# Antibody variants against UPF0237 protein NMB1653

The target is UPF0237 protein NMB1653 from Neisseria meningitidis serogroup B.

Target sequence: MNNSVITVIGKDRVGIVYDVSKILAENQINILNISQQLMDDFFTMIILVDTSKCSKSRQEVLDLFAEESKKLALDIRMQNEEIFQAMHRI

Starting antibody Fv, numbered sequentially along each chain: VH: QVQLVQSGAEVKKPGASVKVSCKAFGYTFTSYLIHWVRQAPGQGLEWVGWIDPENGETNYAQKFQGRVTMTRDTSISTAYMELSRLRSDDTAVYYCARSPRYMFTFDIWGQGTMVTVSS VL: DIQMTQSPSSVSASVGDRVTIACRASESGIVLANWYQQRPGKAPQLLIYATNKLSSGVPSRFSGSGSGTDFTLTINSLQPEDFATYYCQQSLRTSVTFGGGTKLEIK

The two are predicted to dock like this:
């Protein structure tokens, strides 16, 4: 399965999950699962996505996330699901 | 123990105001939003609004704009909801509930405060 | 604002039954559902958040699913304590909307 894992880190505020979800929806990146945690005022989130319908290349998505990270004051990154699955098996 | 404790029942006449308190215990008060949700007898849940205790920012449901004021006192970890110009259809149990800022999940609720508006 | 349409409004069932409650959002896209249980005379309690995650201490007979606009709460093998009213709630926007509720009654 060619799924991807997106990580989001930033200062907690109203609208973080909505802002990220909107970027994904606008690019036809389907959310399969979401997990988030708040530690003091740090927000962390892991999103499992399906990118099969996204018209952008992997590099274009990485560049998009870099630009959106600046606008939203977040750290939004994309990783391969194979890495996520390996971490869960240990 | 994490909990929200609300002030006692109120009986009011039409045209009056009511102020309900919600005191937080067992967690950092300024780290979570406080929402207010009401429930008329035999009816469903209706969201009134939220306050961010850190900075006092509020967001009210359109239905309550102009009649509701939410405040807080961080020194005593207490949130308040004041509803003015009461009418009989404001009769309800008023709950406070907390949520994270990032997602409005109400994991802790107060016990509720019955507000009765009758002539 | 997003409307949450919940169905059925009531259901009668027996202990041991499986019950499914539906909730539909008026707009597609960015919706995650939470589910609450309310026993008579008590405050609501969180059961499910982020569509499919069990809140701490909630028995595994409760499960949530859904995507887009359609969300469900499933209760497997009903217990006597499960007879209550259930509410769905959209959780991502800057405002909050609840479904109308589903009263689960003993048959």
């Amino acid at each position: 399965m060619n799924n991807s894992v997106i990580t989001v880190i930033g200062k907690d505020r109203v609208g973080i999950v909505y802002d990220v979800s909107k970027i994904l929806a606008e690019n036809q990146i389907n959310i399969l699962n979401i997990s988030q945690q708040l530690m003091d005022d740090f927000f962390t989130m892991i999103i499992l996505v399906d990118t099969s319908k996204c018209s952008k290349s992997r590099q274009e998505v990485l560049d998009l996330f870099a630009e959106e990270s600046k606008k939203l004051a977040l750290d939004i990154r994309m990783q391969n699901e194979e890495i996520f699955q390996a971490m869960h098996r240990i | 123990q994490v909990q929200l404790v609300q002030s006692g029942a109120e009986v009011k006449k039409p045209g009056a105001s009511v102020k309900v308190s919600c005191k937080a215990f067992g967690y950092t008060f300024t780290s979570y939003l406080i929402h207010w949700v009401r429930q008329a007898p035999g009816q469903g849940l209706e969201w009134v609004g939220w306050i961010d205790p850190e900075n006092g920012e509020t967001n009210y449901a359109q239905k309550f704009q102009g009649r509701v004021t939410m405040t807080r006192d961080t020194s005593i970890s207490t949130a308040y909801m004041e509803l003015s110009r009461l009418r009989s259809d404001d009769t309800a149990v008023y709950y406070c509930a907390r949520s994270p800022r990032y997602m409005f999940t109400f994991d802790i609720w107060g016990q509720g405060t019955m507000v009765t508006v009758s002539s | 604002d997003i409307q949450m349409t919940q169905s059925p409004s009531s259901v009668s069932a027996s202990v041991g039954d499986r019950v499914t409650i539906a909730c539909r959002a008026s707009e597609s896209g960015i919706v995650l559902a939470n589910w609450y249980q309310q026993r008579p005379g008590k405050a609501p309690q969180l059961l499910i958040y982020a569509t499919n995650k069990l809140s701490s201490g909630v028995p595994s007979r409760f499960s949530g699913s859904g995507s887009g606009t359609d969300f469900t709460l499933t209760i497997n093998s009903l217990q006597p304590e499960d007879f209550a009213t259930y509410y769905c709630q959209q959780s991502l926007r800057t405002s909050v909307t609840f479904g109308g509720g589903t009263k689960l009654e003993i048959k």

All structures and binding outcomes here are computed predictions, and none has been measured experimentally.

## Mutant 1

Would heavy-chain p.Met103Asp + light-chain p.Asn52Ser + light-chain p.Ser95Pro make a stronger or weaker binder?

Much weaker, by prediction, so the starting design remains the reference, the best so far. Heavy-chain Met103 rests against target Val17, while neither light-chain residue has a steady contact. The mutant cannot be placed reliably on the target. A charge beside valine is a plausible cause, though the changes are not tested separately.

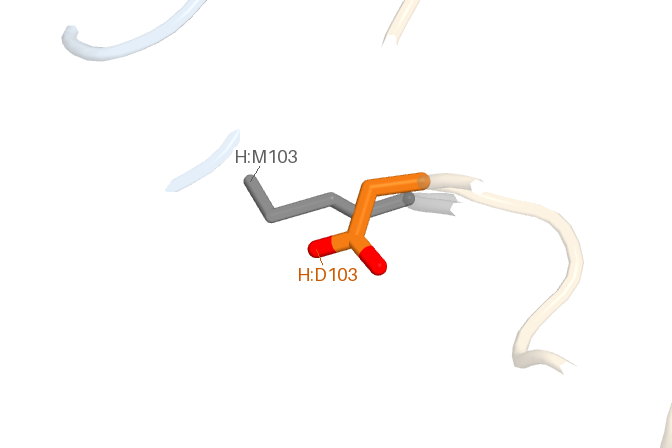
Heavy-chain p.Met103Asp, old side chain gray and new orange, with no target residue (blue in the close-ups) near enough to draw. These views use one predicted model apiece and draw its polar contacts as dashes; the text follows the consensus of the predictions, so the two can differ.

## Mutant 2

Is heavy-chain p.Asn55Ser + light-chain p.Lys53Met + light-chain p.Arg93Gly neutral for binding?

No, the predicted benefit is large, and this becomes the reference. Light-chain Met53 gives up lysine's hydrogen bonds to target Asn33 and Ile34, light-chain Gly93 only grazes target Tyr18 where arginine packed, and heavy-chain position 55 has no steady contact either way. However, heavy-chain Arg101 and Tyr102 gain backbone hydrogen bonds to target Gly15 and Val17, and Tyr102 now meets target Ile16. Better seating of their loop, CDR-H3, may explain the gain, which no single change can claim.

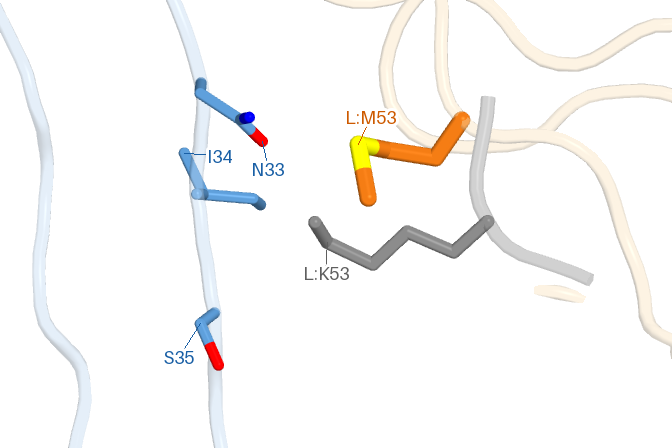
Light-chain p.Lys53Met with target Asn33, Ile34 and Ser35.

## Mutant 3

After heavy-chain p.Tyr102Val + light-chain p.Met53His + light-chain p.Ser91Tyr, does binding go down?

Yes, predicted binding falls sharply. Heavy-chain Tyr102 lies against target Ile16, Gln36, Leu38 and Phe43, whereas both light-chain residues make only glancing contact. No dependable pose remains. Valine is probably too short for that patch, although the bulkier light-chain Tyr91 could also interfere.

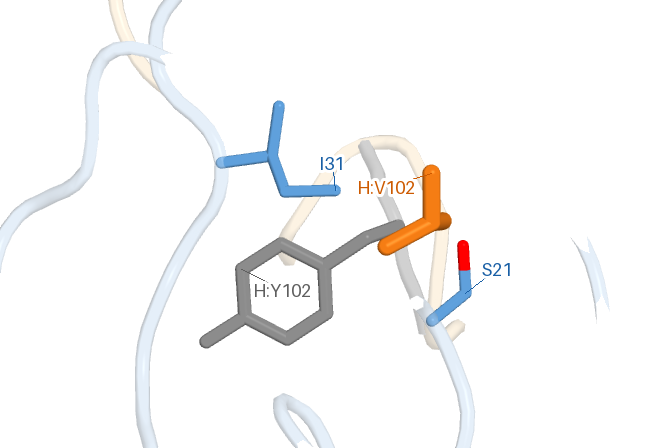
Heavy-chain p.Tyr102Val, overlaid on the new pose, with target Ser21 and Ile31.

## Mutant 4

Would heavy-chain p.Trp50Leu + p.Arg101Ala + p.Tyr102Met strengthen or weaken binding?

It greatly weakens predicted binding and leaves the pose uncertain. The changes remove the tryptophan ring on target Val14, the arginine that pairs with target Asp12, and the tyrosine ring against target Phe43 and its neighbors. Any of these losses could matter.

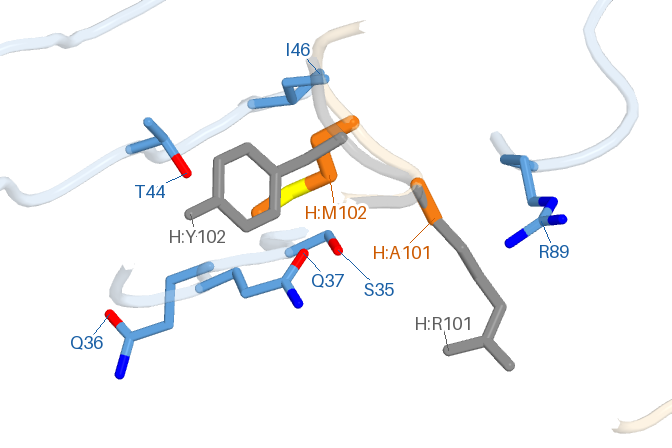
Heavy-chain p.Tyr102Met + p.Arg101Ala, overlaid, with target residues including Gln36, Thr44 and Ile46.

## Mutant 5

Is heavy-chain p.Arg101Asp a neutral change?

No, it is predicted to be very harmful. Heavy-chain Arg101 runs along target Asp12, Arg13 and Val14 and forms a salt bridge with Asp12. With aspartate, no convincing complex emerges. The likely reason is that it lacks arginine's reach and brings a negative charge toward an acidic partner.

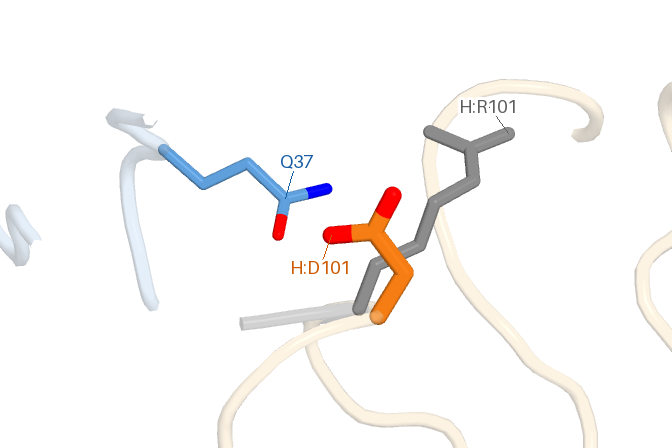
Heavy-chain p.Arg101Asp, overlaid, with target Gln37.

## Mutant 6

Does binding drop after light-chain p.Asn52Leu?

No, predicted binding rises, and this becomes the reference. In CDR-L2, asparagine hydrogen-bonds to the backbone of target Leu32, and the new leucine packs against that residue instead. A nonpolar contact may be worth more here than a hydrogen bond that water can also supply.

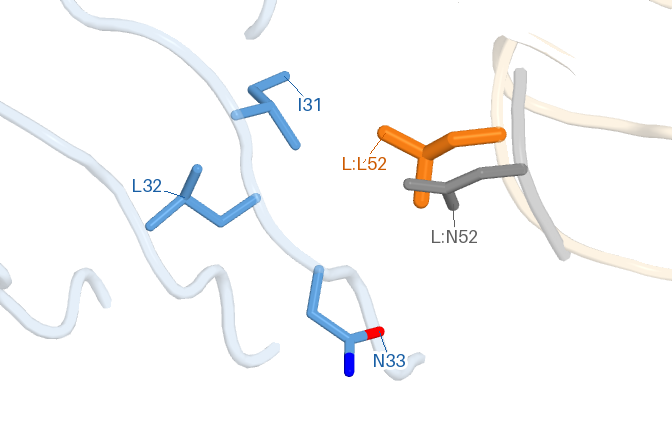
Light-chain p.Asn52Leu with target Ile31, Leu32 and Asn33.

## Mutant 7

With light-chain p.Leu32Tyr, would you expect a stronger or weaker binder?

Far weaker, the prediction says. Light-chain Leu32, in CDR-L1, sits against Ser21 on a target helix, and the tyrosine version has no trustworthy pose. The space may be too tight for a long, rigid ring.

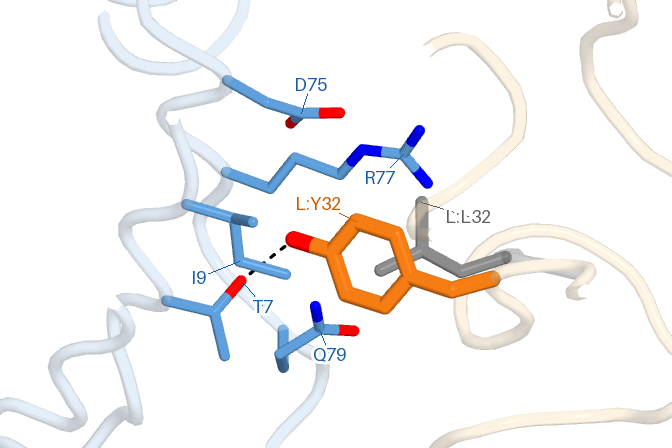
Light-chain p.Leu32Tyr, overlaid, with target residues including Thr7, Ile9 and Arg77.

## Mutant 8

Is light-chain p.Val31Ile + p.Met53Leu + p.Gly93Arg neutral as far as binding goes?

No, it brings a slight predicted benefit, and all three changes carry forward. Back in CDR-L3, Arg93 lies against target Tyr18 and Asp19 and forms a salt bridge with Asp19, though it also approaches the like-charged target Arg13. Meanwhile, light-chain positions 31, 53 and 92 lose their packing with target Ala25, Asn33 and Tyr18, respectively. These trade-offs may keep the gain small.

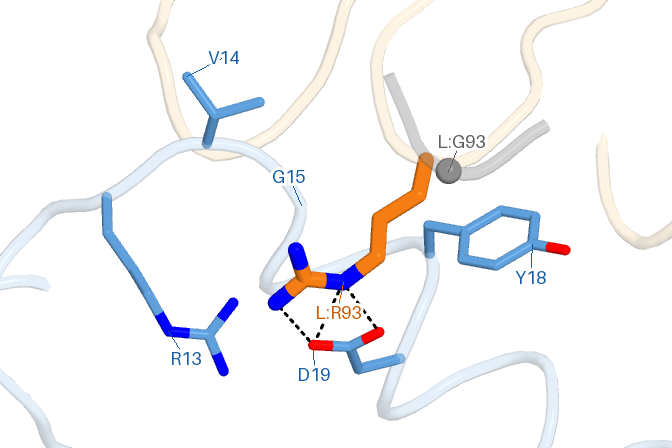
Light-chain p.Gly93Arg with target Arg13, Tyr18 and Asp19.

## Mutant 9

After light-chain p.Ile30Ser + p.Leu92Asp + p.Arg93Gly, does binding decline?

Yes, predicted binding declines. The new side chains at light-chain positions 30 and 92 only brush target Tyr18, and glycine cannot keep the salt bridge to target Asp19. New heavy-chain contacts with target Ile16 and Tyr18 do not make up the difference. The missing arginine is a reasonable suspect, but it is not isolated here.

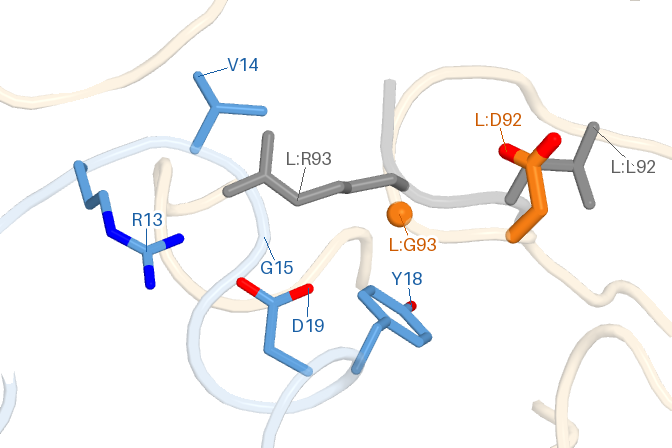
Light-chain p.Arg93Gly + p.Leu92Asp with target Val14, Gly15, Tyr18 and Asp19.

## Mutant 10

Would light-chain p.Arg93Gly alone give a stronger or weaker binder?

Weaker, as modelled. Glycine merely skims target Gly15 and Tyr18, and the salt bridge to target Asp19 disappears. Light-chain Ile30 and Leu92 pick up packing, while light-chain Ile31 loses its hold on target Ser21. Arginine thus appears useful in this reference, which suggests that mutant 2 may have owed its gain to its other changes.

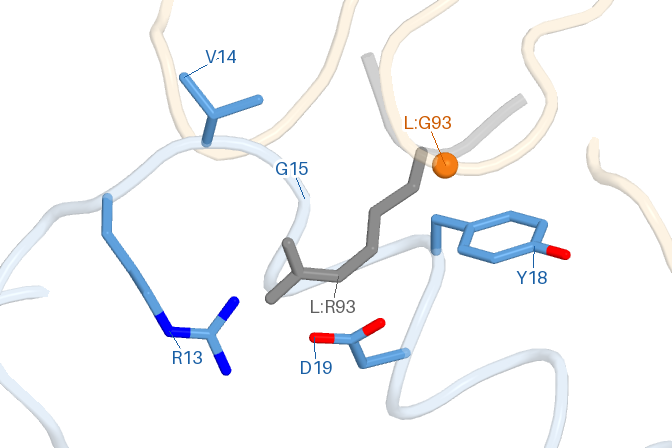
Light-chain p.Arg93Gly with target Gly15, Tyr18 and Asp19.

## Mutant 11

Is light-chain p.Arg93Ile neutral for binding?

No, the predicted loss is large. Isoleucine still meets target Tyr18 but cannot pair with target Asp19. Although light-chain Ile30 and Leu92 gain contacts, heavy-chain Arg101 loses its backbone bond to target Gly15, and light-chain Ile31 and Leu32 come off target Ser21. The branched side chain may shift the whole interface, which would explain why it costs more than glycine.

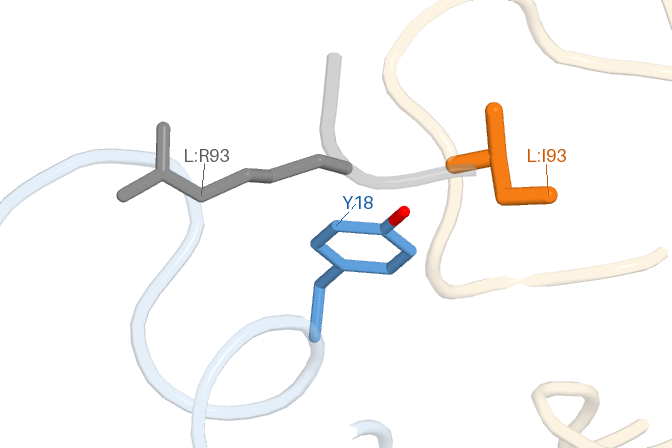
Light-chain p.Arg93Ile, overlaid, with target Tyr18.

## Mutant 12

Does light-chain p.Ile31Gly bring binding down?

No, predicted binding stays about level, and the reference is kept. Packing against target Ser21 and Lys22 vanishes with the side chain. Neighboring light-chain Ile30 appears to compensate by settling on target Tyr18 and hydrogen-bonding to target Ser21 through its backbone.

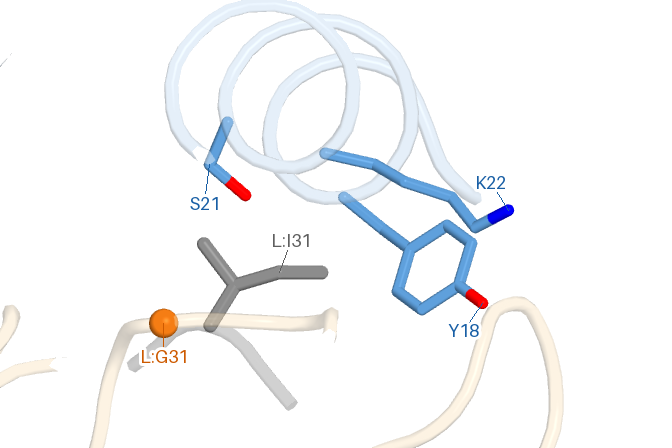
Light-chain p.Ile31Gly with target Tyr18, Ser21 and Lys22.

## Mutant 13

Would heavy-chain p.Trp50Ile + light-chain p.Ser91Val + light-chain p.Leu92Phe bind more strongly or more weakly?

Much more weakly, by prediction, with no reliable placement. Heavy-chain Trp50 covers target Val14, while both light-chain residues only skirt target Tyr18. Losing the broad ring, crowding CDR-L3, or both could be responsible.

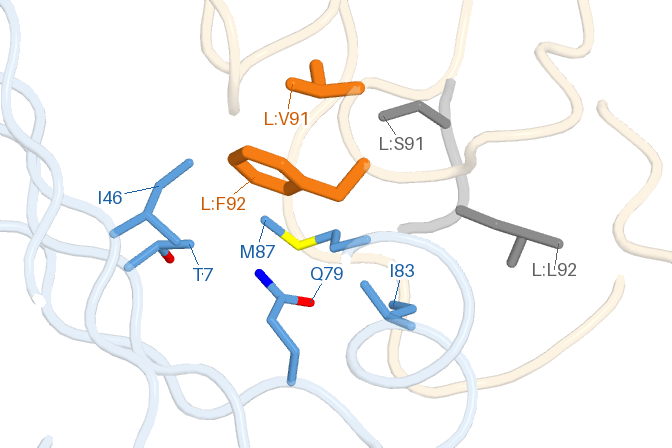
Light-chain p.Leu92Phe + p.Ser91Val, overlaid, with target residues including Ile46, Ile83 and Met87.

## Mutant 14

Is light-chain p.Leu53Ile a neutral change?

Yes, it is predicted to be about neutral, so leucine stays. Isoleucine keeps the contact with target Ile34 and adds target Asn33, and contacts with target Gln36 and Tyr18 appear elsewhere. The contacts do not explain why these additions bring no gain.

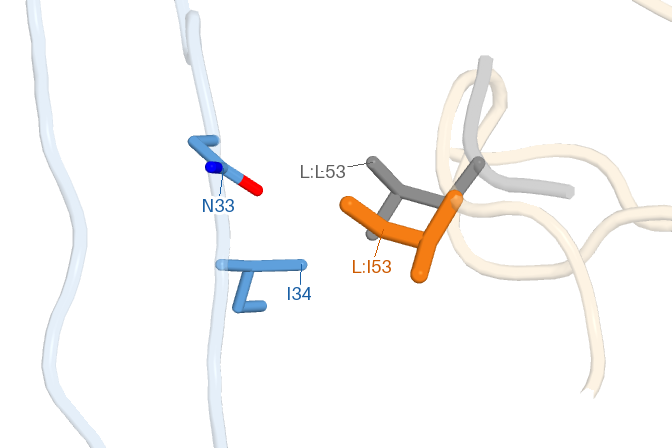
Light-chain p.Leu53Ile with target Asn33 and Ile34.

## Mutant 15

After heavy-chain p.Arg101Glu + heavy-chain p.Tyr102Val + light-chain p.Leu52Ala, does binding fall?

Yes, predicted binding falls steeply, and the pose is unresolved. Glutamate reverses the charge facing target Asp12, and valine removes the ring against target Ile16, Gln36 and Phe43. Light-chain Leu52 has only faint contact with target Ile31 and Leu32 in this reference, so the heavy-chain changes are the likelier causes.

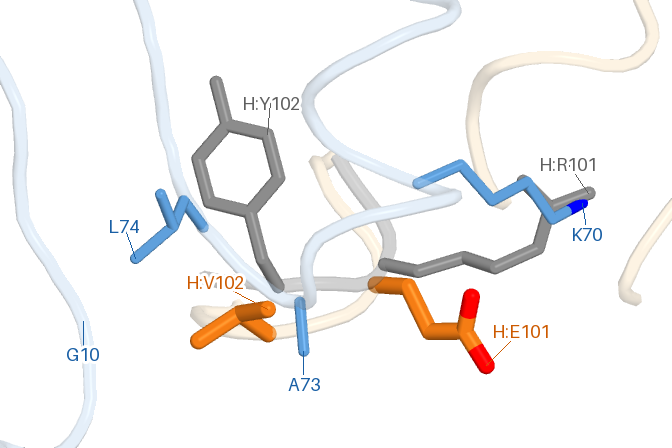
Heavy-chain p.Tyr102Val + p.Arg101Glu, overlaid, with target Gly10, Lys70, Ala73 and Leu74.

## Mutant 16

Would light-chain p.Ile31Phe make a stronger or weaker binder?

Slightly stronger, as predicted, and it becomes the reference. Phenylalanine keeps isoleucine's contacts with target Ser21 and Lys22 and extends to target Tyr18 and Ala25. The backbone of light-chain Gly29 also gains a hydrogen bond to target Tyr18. The ring seems broad enough to span successive turns of the helix.

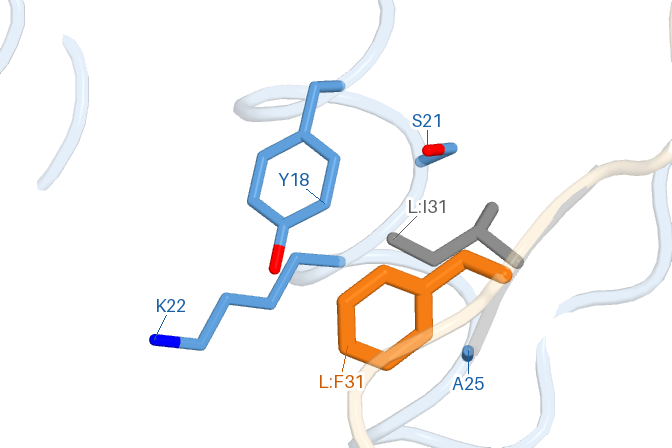
Light-chain p.Ile31Phe with target Tyr18, Ser21, Lys22 and Ala25.

## Mutant 17

Is heavy-chain p.Leu33Asn + light-chain p.Ser91Leu + light-chain p.Arg93Tyr neutral for binding?

No, it is computed to be severely detrimental, and no credible pose results. Heavy-chain Leu33 and light-chain Ser91 have only marginal contact with target Val14 and Tyr18, respectively, while light-chain Arg93 pairs with target Asp19. Tyrosine cannot supply that charge, but the other changes may contribute too.

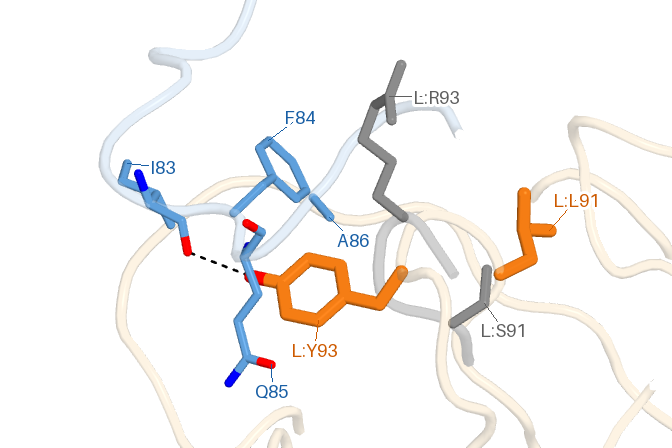
Light-chain p.Arg93Tyr + p.Ser91Leu, overlaid, with target Ile83, Phe84, Gln85 and Ala86.

## Mutant 18

Does binding go down when heavy-chain p.Arg101Asp is made in the current reference?

Yes, predicted binding again drops sharply, with no dependable pose. The arginine still lines target Asp12, Arg13 and Val14, and the light-chain gains since mutant 5 apparently cannot offset replacing its salt bridge with a like charge.

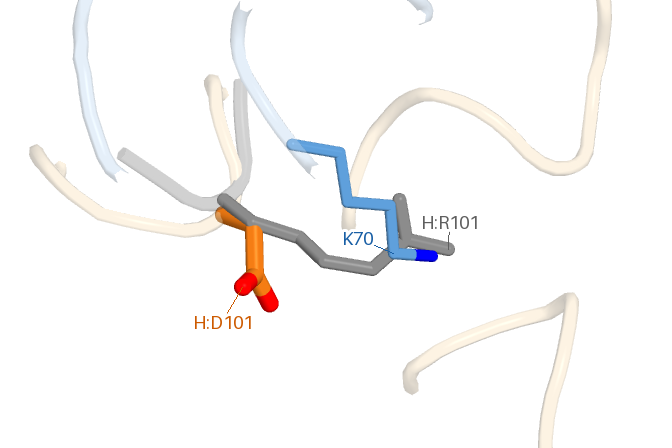
Heavy-chain p.Arg101Asp, overlaid, with target Lys70.

## Mutant 19

Would light-chain p.Phe31Ile + p.Leu53Met + p.Arg93Gly strengthen or weaken binding?

It weakens predicted binding, so the reference stands. Light-chain position 31 trades target Tyr18 and Lys22 for target Ile31, methionine keeps target Ile34 but not Asn33, and glycine forfeits the salt bridge to target Asp19. Light-chain Gly29 also loses its hydrogen bond, and added packing elsewhere does not compensate. This agrees with mutants 10 and 16.

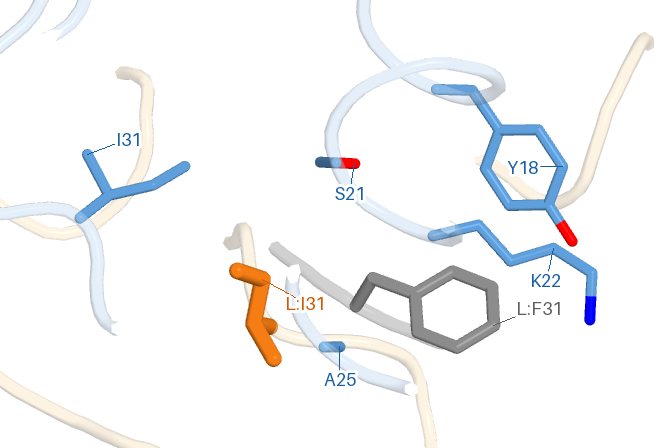
Light-chain p.Phe31Ile with target Tyr18, Ser21, Lys22, Ala25 and Ile31.

## Which design comes out on top?

Mutant 16 does, with far better predicted binding than the start. It differs from the start by heavy-chain p.Asn55Ser and light-chain p.Val31Phe + p.Asn52Leu + p.Lys53Leu, and its interface is modelled with confidence.

Its sequence: VH: QVQLVQSGAEVKKPGASVKVSCKAFGYTFTSYLIHWVRQAPGQGLEWVGWIDPESGETNYAQKFQGRVTMTRDTSISTAYMELSRLRSDDTAVYYCARSPRYMFTFDIWGQGTMVTVSS VL: DIQMTQSPSSVSASVGDRVTIACRASESGIFLANWYQQRPGKAPQLLIYATLLLSSGVPSRFSGSGSGTDFTLTINSLQPEDFATYYCQQSLRTSVTFGGGTKLEIK

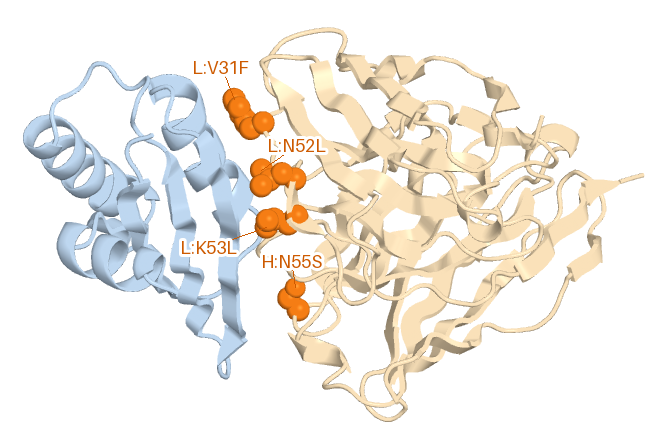
The final complex, with the target pale blue, the binder pale orange and side chains that differ from the start as orange spheres.

## What does this target want from a binder?

The predictions favor a CDR-H3 seated against the target from Asp12 to Val17 and secured by backbone hydrogen bonds. Heavy-chain Arg101 has the clearest support, offering length and a positive charge to target Asp12. Heavy-chain Tyr102 sets a ring against target Ile16, Gln36 and Phe43, Met103 covers target Val17, and Trp50 and Phe104 cover target Val14. Large aromatic or nonpolar side chains look best at these four positions, although Phe104 is never varied and the others change only in combination.

On the light chain, the predictions favor Arg93 opposite target Asp19, Leu52 beside target Leu32 and, slightly, Phe31 along the target helix. Leucine and isoleucine serve about equally at light-chain position 53, against target Ile34.

They disfavor an acid at heavy-chain position 101, tyrosine at light-chain position 32, and glycine or especially isoleucine at light-chain position 93. Larger replacements for light-chain Ser91 also deserve caution: every mutant carrying one is predicted to bind far worse, though always with other changes alongside.